Side-chain replacements in a minibinder against a CID domain

A helical phenylalanine, set among aliphatic side chains and near a loop tyrosine, marks the binding site on this target, a CID domain-containing protein from Bilateria.

Target sequence: MDVVKSFNDELSGIYEAKPPISRAKMSSLTKKAIKGIKFYKHIVQSVEKFVQKCRPEYKVPGLYVIDSVVRQSRHQFGAEKDVFMPRLCKNIITTFQHIYKCPEETSRRR

Starting minibinder sequence: MHKTVEDLADEFFDRLREIRDKHAGDPGSRRQEALEIMEALKVFIPAAEVAKINEALEALRNQ

Structure prediction before any mutation:
């Protein structure tokens, strides 16, 4: 779980800097996600929540984080052994629909 | 063969990288990059919802 906390802390750091995300930060996020592969469900959930909740200027960066993690996982483990994409795909429709929405809350509003 | 959701996701992320590379080094095209990415996402969205998405993208452009 320390790896998941480290990933979440790094991910939260995106909010504290303006886009675009630096290559170094993208690489760090990717490496932390891969090191935390035993907890891939938590890592995918964190990125899904980030994409859903972040302001519009962070939506595209969030998609690039997902892409970087999936590609590195496939490169390192082979496409058939990658756990990140299959897990992401469970909620991909919902996650991507939230990308179109403004950063206002998704709670009910008339 | 019928495309799976994972096949569609693969195609989207390939397109995402193409779009990023197209706009690399051009901060002035960041809005256009985002619009192209949002256009690519439509493959996951039912046609009825696509009209709403186009309206939302239009509103973003007019900010």
């Amino acid at each position: 779980m320390d790896v998941v906390k480290s990933f979440n802390d790094e991910l939260s750091g995106i909010y504290e800097a303006k886009p675009p995300i630096s290559r170094a930060k993208m690489s760090s996020l990717t490496k932390k996600a891969i090191k935390g592969i035993k907890f891939y469900k938590h890592i995918v959930q964190s990125v899904e929540k980030f994409v859903q909740k972040c302001r519009p200027e962070y939506k595209v960066p969030g998609l690039y984080v997902i892409d970087s993690v999936v590609r590195q996982s496939r490169h390192q483990f082979g496409a058939e052994k990658d756990v990140f994409m299959p897990r992401l795909c469970k909620n991909i429709i919902t996650t991507f629909q939230h990308i179109y929405k403004c950063p206002e809350e998704t709670s009910r509003r008339r | 063969m019928h495309k799976t959701v994972e096949d569609l996701a693969d195609e989207f992320f390939d397109r995402l990288r193409e779009i990023r590379d197209k706009h690399a080094g051009d901060p002035g095209s960041r809005r256009q990059e985002a619009l192209e990415i949002m256009e690519a996402l439509k493959v996951f969205i039912p046609a009825a919802e696509v009209a709403k998405i186009n309206e939302a993208l239009e509103a973003l452009r007019n900010q």

That phenylalanine is the target's Phe96, and the tyrosine is its Tyr100. The 63-residue binder lay across the site with two helices. Nothing was measured: every complex was a predicted structure, and each effect on binding was judged from its computed interface score. The starting design served as the current lead until a candidate displaced it.

The first candidate was I37L+F44W+A56I, all in binder helix 2. Ile37 had touched the target's Val60 and Tyr64, and Phe44 its Ile92, Ile93 and Phe96, while Ala56 had no steady partner. The predicted effect was strongly negative, and no reliable pose emerged. Tryptophan may have been too bulky for that patch, though the other replacements could also have been responsible.

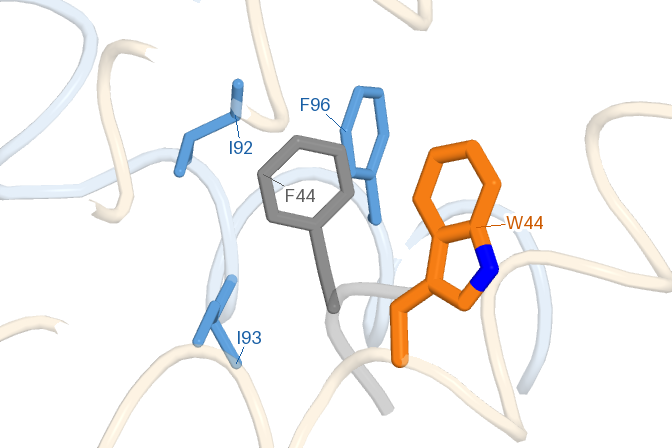
F44W beside target Ile92, Ile93 and Phe96, with the old side chain gray, the new one orange and target residues blue. Only one of the repeated predictions is pictured each time, with dashes for its possible hydrogen bonds; only those that persist from model to model count as bonds in the text.

F13A changed a helix 1 residue that had rested against the target's Ile66, Asp67, Met85, Leu88 and Phe96. This replacement alone was predicted to destabilize the complex severely, leaving the binder's placement uncertain. A methyl group presumably could not fill the largely hydrophobic space the ring had occupied.

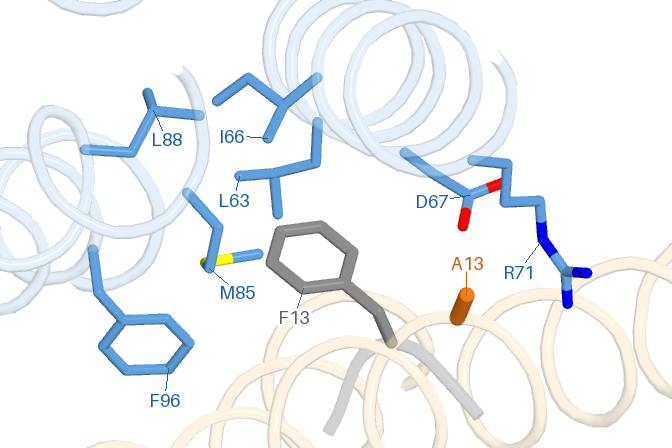
F13A with target Ile66, Asp67, Met85, Leu88 and Phe96.

Next came V5F+E6F+A34G. In helix 1, Val5 had touched target Cys89, and Glu6 had lain against Met85 and Cys89 while forming a salt bridge with Arg74. Ala34, in helix 2, had grazed target Val60. The candidate was superior by the score and became the current lead. Phe5 reached target Cys89 and Ile92, Phe6 covered Met85, Pro86 and Cys89, and Gly34 had no steady contact. The binder's Ala48 and Glu49 also met target Ile93. Added nonpolar contact may have outweighed the lost salt bridge, but no single replacement could be credited.

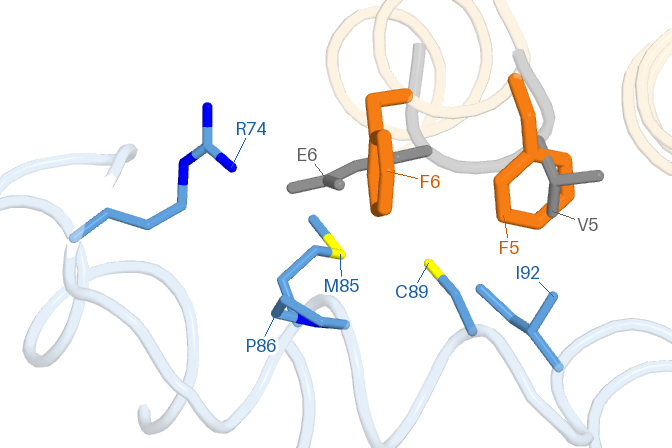
E6F and V5F near target Arg74, Met85, Pro86, Cys89 and Ile92.

In R20K+L41Y+E49Y, the outgoing Arg20 of helix 1 had touched target Tyr64. In helix 2, Leu41 had sat against the target's Phe96, Ile99 and Tyr100, and Glu49 against Ile93. The result was far inferior by the score, with no trustworthy model of the complex. One possible cause was a large, polar-tipped ring crowding the space that leucine had fitted.

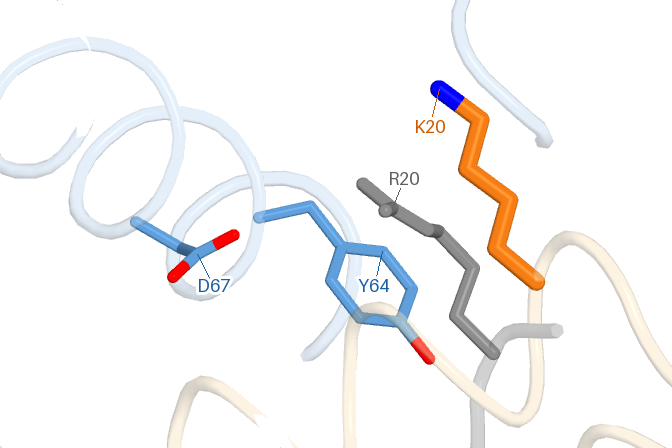
R20K, laid onto the earlier design's pose, with target Tyr64 and Asp67.

F13L+I45L+K52Y altered both helices. Phe13 had contacted the target's Ile66, Asp67, Met85, Ile92 and Phe96, Ile45 had met Phe96, Gln97 and Tyr100, and Lys52 had brushed Cys89, Lys90 and Ile93. The set was predicted to destabilize the complex greatly, and its pose was unresolved. Like alanine, leucine may have underfilled position 13, although here it was not tested alone.

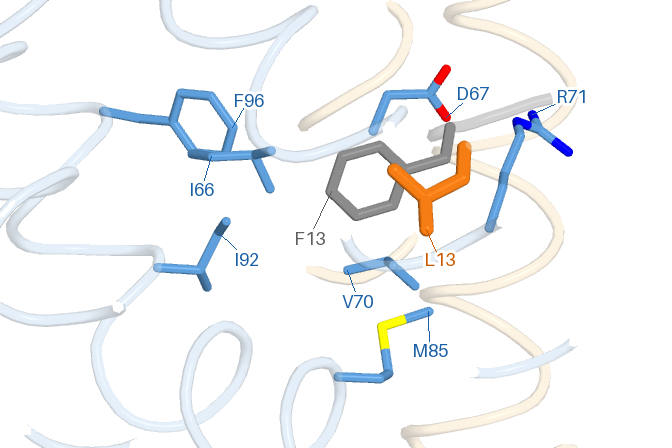
F13L among target Ile66, Asp67, Met85, Ile92 and Phe96.

R20H+G34H+K42R followed. Arg20 had leaned on target Tyr64 and Lys42 on target Tyr100, while Gly34 had lacked a regular partner. The predicted effect was large and positive, and all three replacements entered the current lead. His20 and Arg42 kept the same tyrosine partners, and His34 only skimmed target Val60. These contacts did not explain the gain. Histidine and arginine can both stack on aromatic rings, and replacing glycine can steady a helix, so either might have contributed.

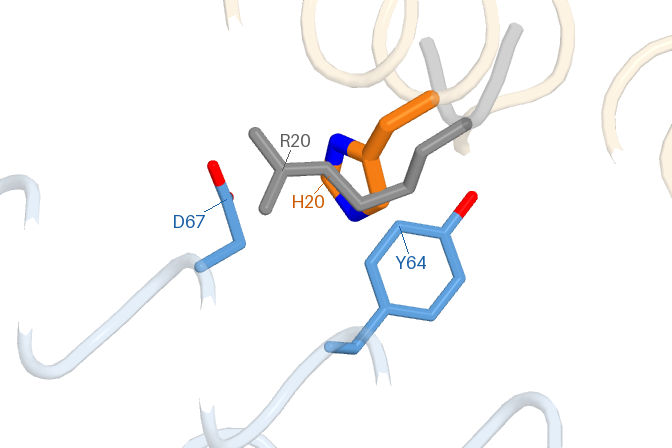
R20H next to target Tyr64 and Asp67.

The next candidate was F13W+A48S+K52R. Besides its side-chain contacts around target Met85 and Phe96, Phe13 now had a backbone hydrogen bond with target Arg71. Ala48 had touched target Ile93, and Lys52 had lightly met Lys90 and Ile93. By the score this was much inferior, and the binder could not be placed with confidence. With smaller and larger residues both faring poorly, position 13 seemed sized for phenylalanine, though only alanine had been isolated.

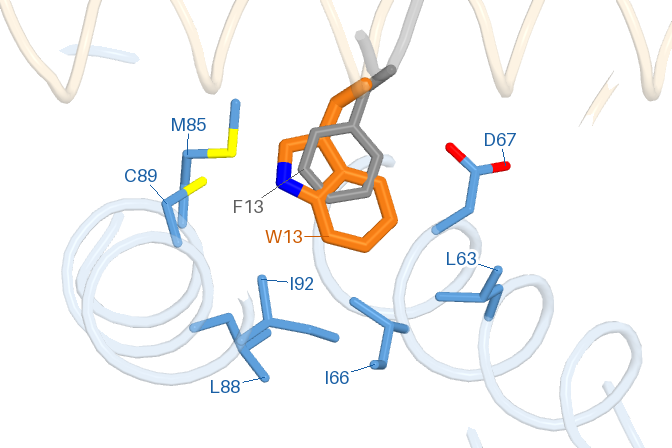
F13W with target Leu63, Ile66, Asp67, Met85, Leu88 and Ile92.

A9S+F12L+L41M involved Ala9, which had grazed target Met85 and Cys89, Phe12, which had touched Leu63 and Phe96, and Leu41, which had adjoined Phe96, Ile99 and Tyr100. A steep destabilization was predicted, without a dependable pose. Reshaping two neighbors of target Phe96 at once may have spoiled the fit, even though both stayed hydrophobic.

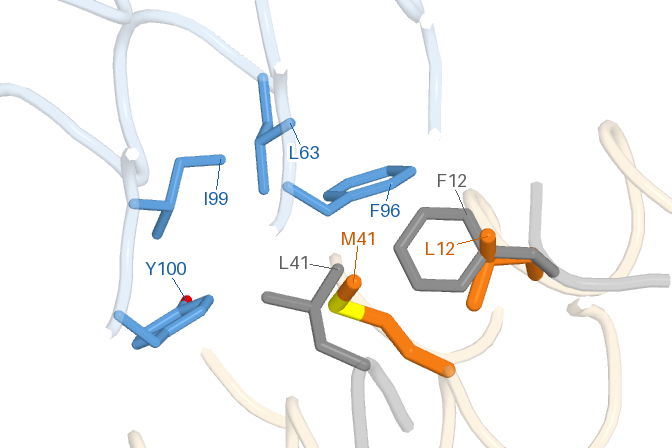
L41M and F12L around target Leu63, Phe96, Ile99 and Tyr100.

Before L16A+R17L+R42P, the binder's Leu16 had covered target Leu63, Tyr64 and Asp67. Arg17 had formed a salt bridge with target Asp67 while lying against the like-charged Arg71, and Arg42 had touched Tyr100. The predicted effect was sharply negative, and no clear binding mode remained. Lost hydrophobic bulk, a lost charge pair and a proline within helix 2 were all plausible causes.

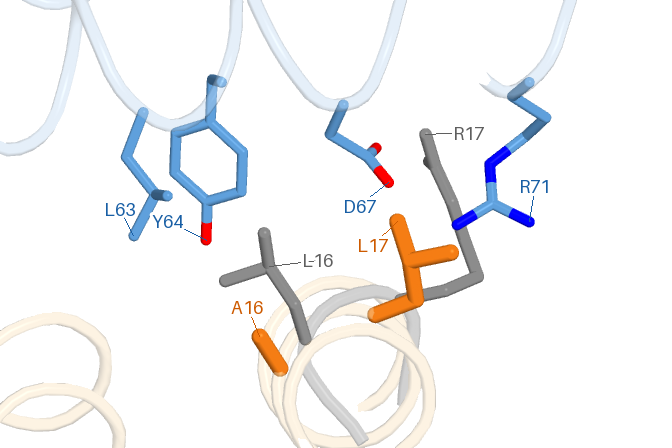
L16A and R17L, laid onto the earlier design's pose, with target Leu63, Tyr64, Asp67 and Arg71.

H34V+R42V+I45Y was confined to helix 2. His34 had just reached target Val60, Arg42 had rested on Tyr100, and Ile45 on Phe96, Gln97 and Tyr100. This candidate scored as far inferior and gave no credible pose. Valine favors helices only weakly, and tyrosine may have been a poor shape match at position 45.

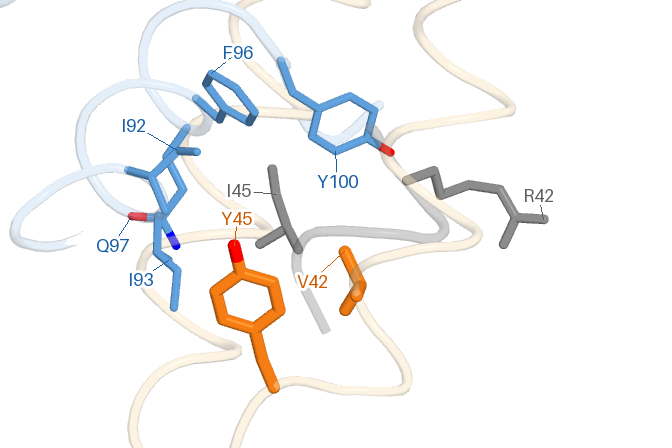
I45Y and R42V, laid onto the earlier design's pose, near target Phe96, Gln97 and Tyr100.

D10N+R42P+E49M replaced Asp10, the salt-bridge partner of target Arg74, along with Arg42 beside target Tyr100 and Glu49, which had touched target Ile93 and hydrogen-bonded to Gln97. The combination was predicted to be heavily destabilizing, with the binder's position in doubt. Proline could again have distorted the helix, so the value of the two acidic residues remained unsettled.

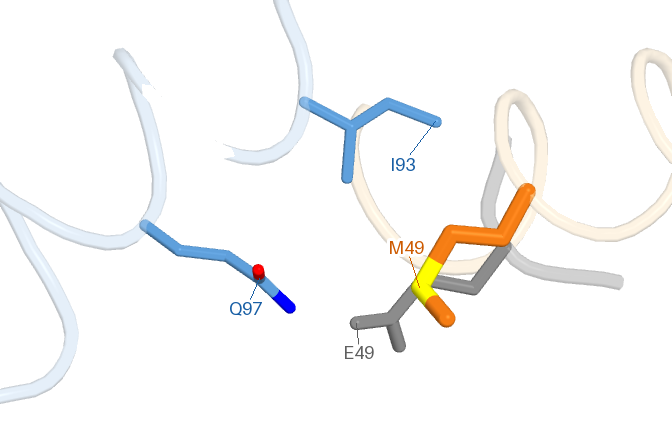
E49M beside target Ile93 and Gln97.

L41Q acted alone on the leucine lodged against the target's Phe96, Ile99 and Tyr100. Its predicted effect was strongly negative, and no convincing complex formed in the model. An amide likely suited this nonpolar spot poorly. Since the methionine and tyrosine candidates had also fallen short, shape may have mattered as well.

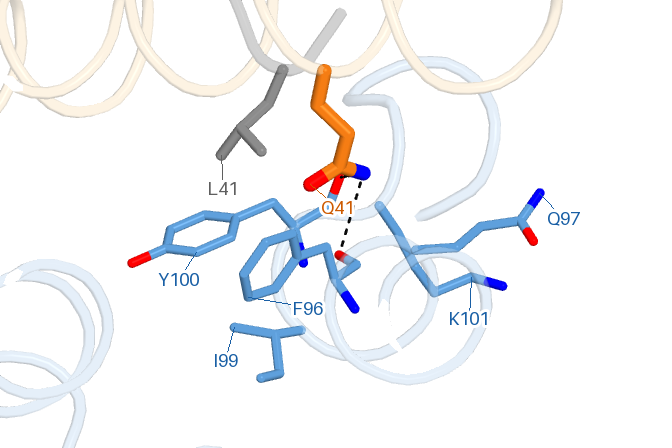
L41Q with target Phe96, Gln97, Ile99, Tyr100 and Lys101.

For H20Y+L41I+F44P, the prior target contacts were Tyr64 for His20, Phe96, Ile99 and Tyr100 for Leu41, and Ile92 and Phe96 for Phe44. The score put it far below the current lead, and the pose was unreliable. Proline removed an aromatic contact and probably disturbed helix 2, which obscured any effect of the milder replacements.

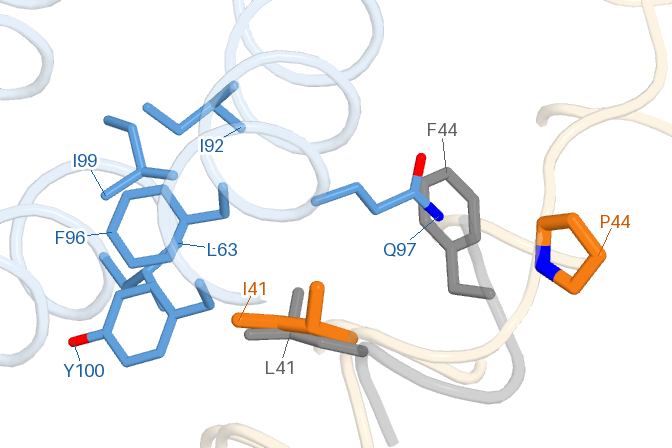
L41I and F44P near target Ile92, Phe96, Ile99 and Tyr100.

F6E+H20R+E33N restored two starting residues and changed a third. Phe6 had touched target Met85 and Cys89, His20 had touched Tyr64, and Glu33 in helix 2 had hydrogen-bonded to that same tyrosine. The predicted effect was large and negative. Glu6 still met Met85 and Cys89 but did not regain its salt bridge. Arg20 kept Tyr64 while coming close to the target's positive Arg71, Asn33 had no steady partner, and the backbone hydrogen bond of binder Phe13 disappeared. Charge repulsion, lost hydrogen bonds and poorer nonpolar cover could each have played a part.

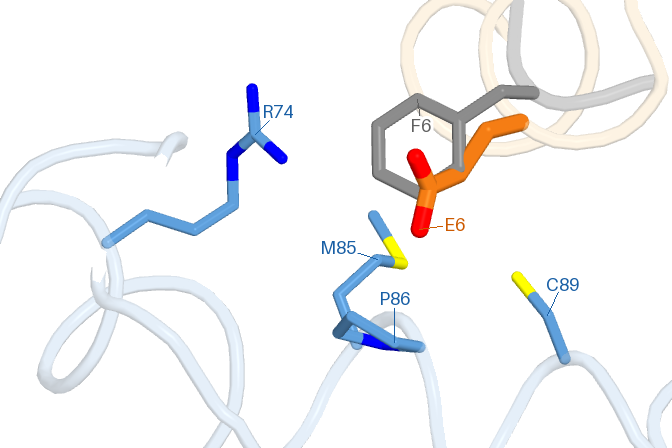
F6E with target Arg74, Met85, Pro86 and Cys89.

In R17K+L41P+I45V, Arg17 had been paired with target Asp67 beside Arg71, while Leu41 and Ile45 had shared target Phe96 and Tyr100. Severe destabilization was predicted, and the model settled on no firm pose. Lysine preserved the charge, so proline in the helix and reduced bulk against the target's rings were the likelier causes.

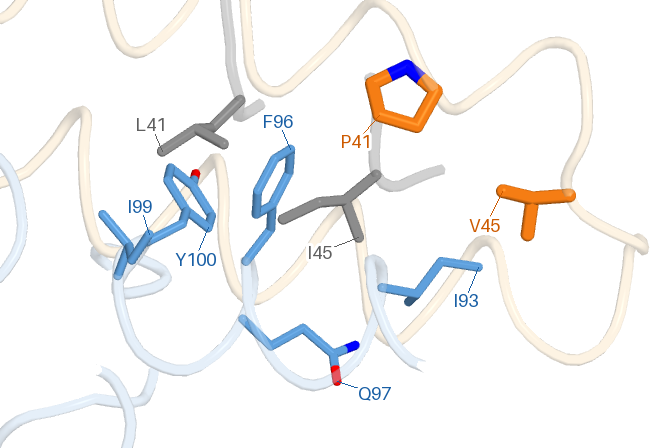
I45V and L41P, laid onto the earlier design's pose, with target Phe96, Gln97, Ile99 and Tyr100.

F5V returned position 5 to its starting residue, removing a ring that had lain on target Cys89, Ile92 and Ile93. It was predicted to stabilize the complex and was kept. Val5 only brushed Cys89 and Ile92, while the binder's Phe13 exchanged its contact with target Ile92 for one with Leu88. The smaller residue may have let helix 1 seat better. In this background, at least, Phe5 was dispensable.

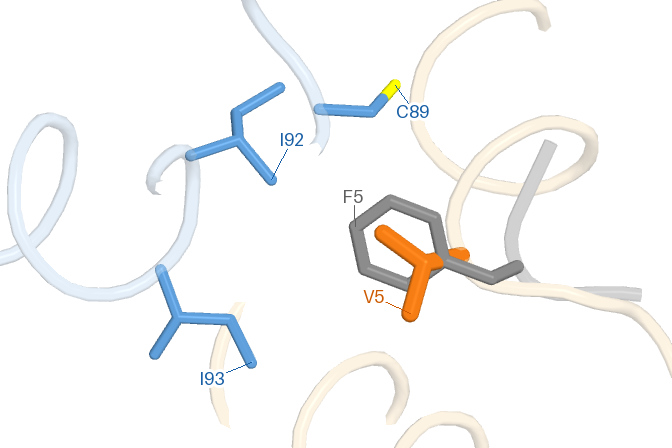
F5V beside target Cys89, Ile92 and Ile93.

That last candidate was the best overall. It carried E6F+R20H+A34H+K42R relative to the start, was far superior to it by the score, and had a confidently predicted interface.

Final sequence: MHKTVFDLADEFFDRLREIHDKHAGDPGSRRQEHLEIMEALRVFIPAAEVAKINEALEALRNQ

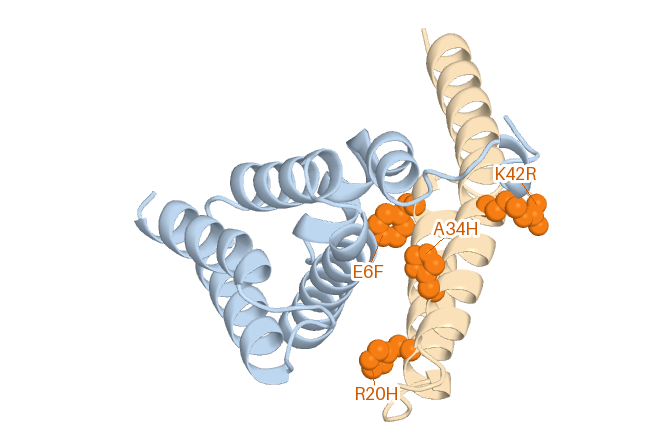
The final complex, with the target pale blue, the binder pale orange and side chains that differ from the start as orange spheres.

For this target, the predictions favored a hydrophobic core around Phe96, supplied by the binder's Phe12, Phe13, Leu41, Phe44 and Ile45, with Leu16 against target Leu63 and Tyr64. Single replacements supported Phe13 and Leu41 most directly, along with valine over phenylalanine at position 5. On the weaker evidence of combined changes, the preferred design had an aromatic Phe6 over target Met85 and Cys89, His20 and Glu33 at target Tyr64, His34 in helix 2, and Arg42 at target Tyr100. It also kept binder Asp10, Arg17 and Glu49 opposite target Arg74, Asp67 and Gln97, respectively. The predictions disfavored shrinking Phe13 or making Leu41 polar and, less certainly, enlarging core side chains, putting proline in helix 2 or bringing more positive charge near target Arg71.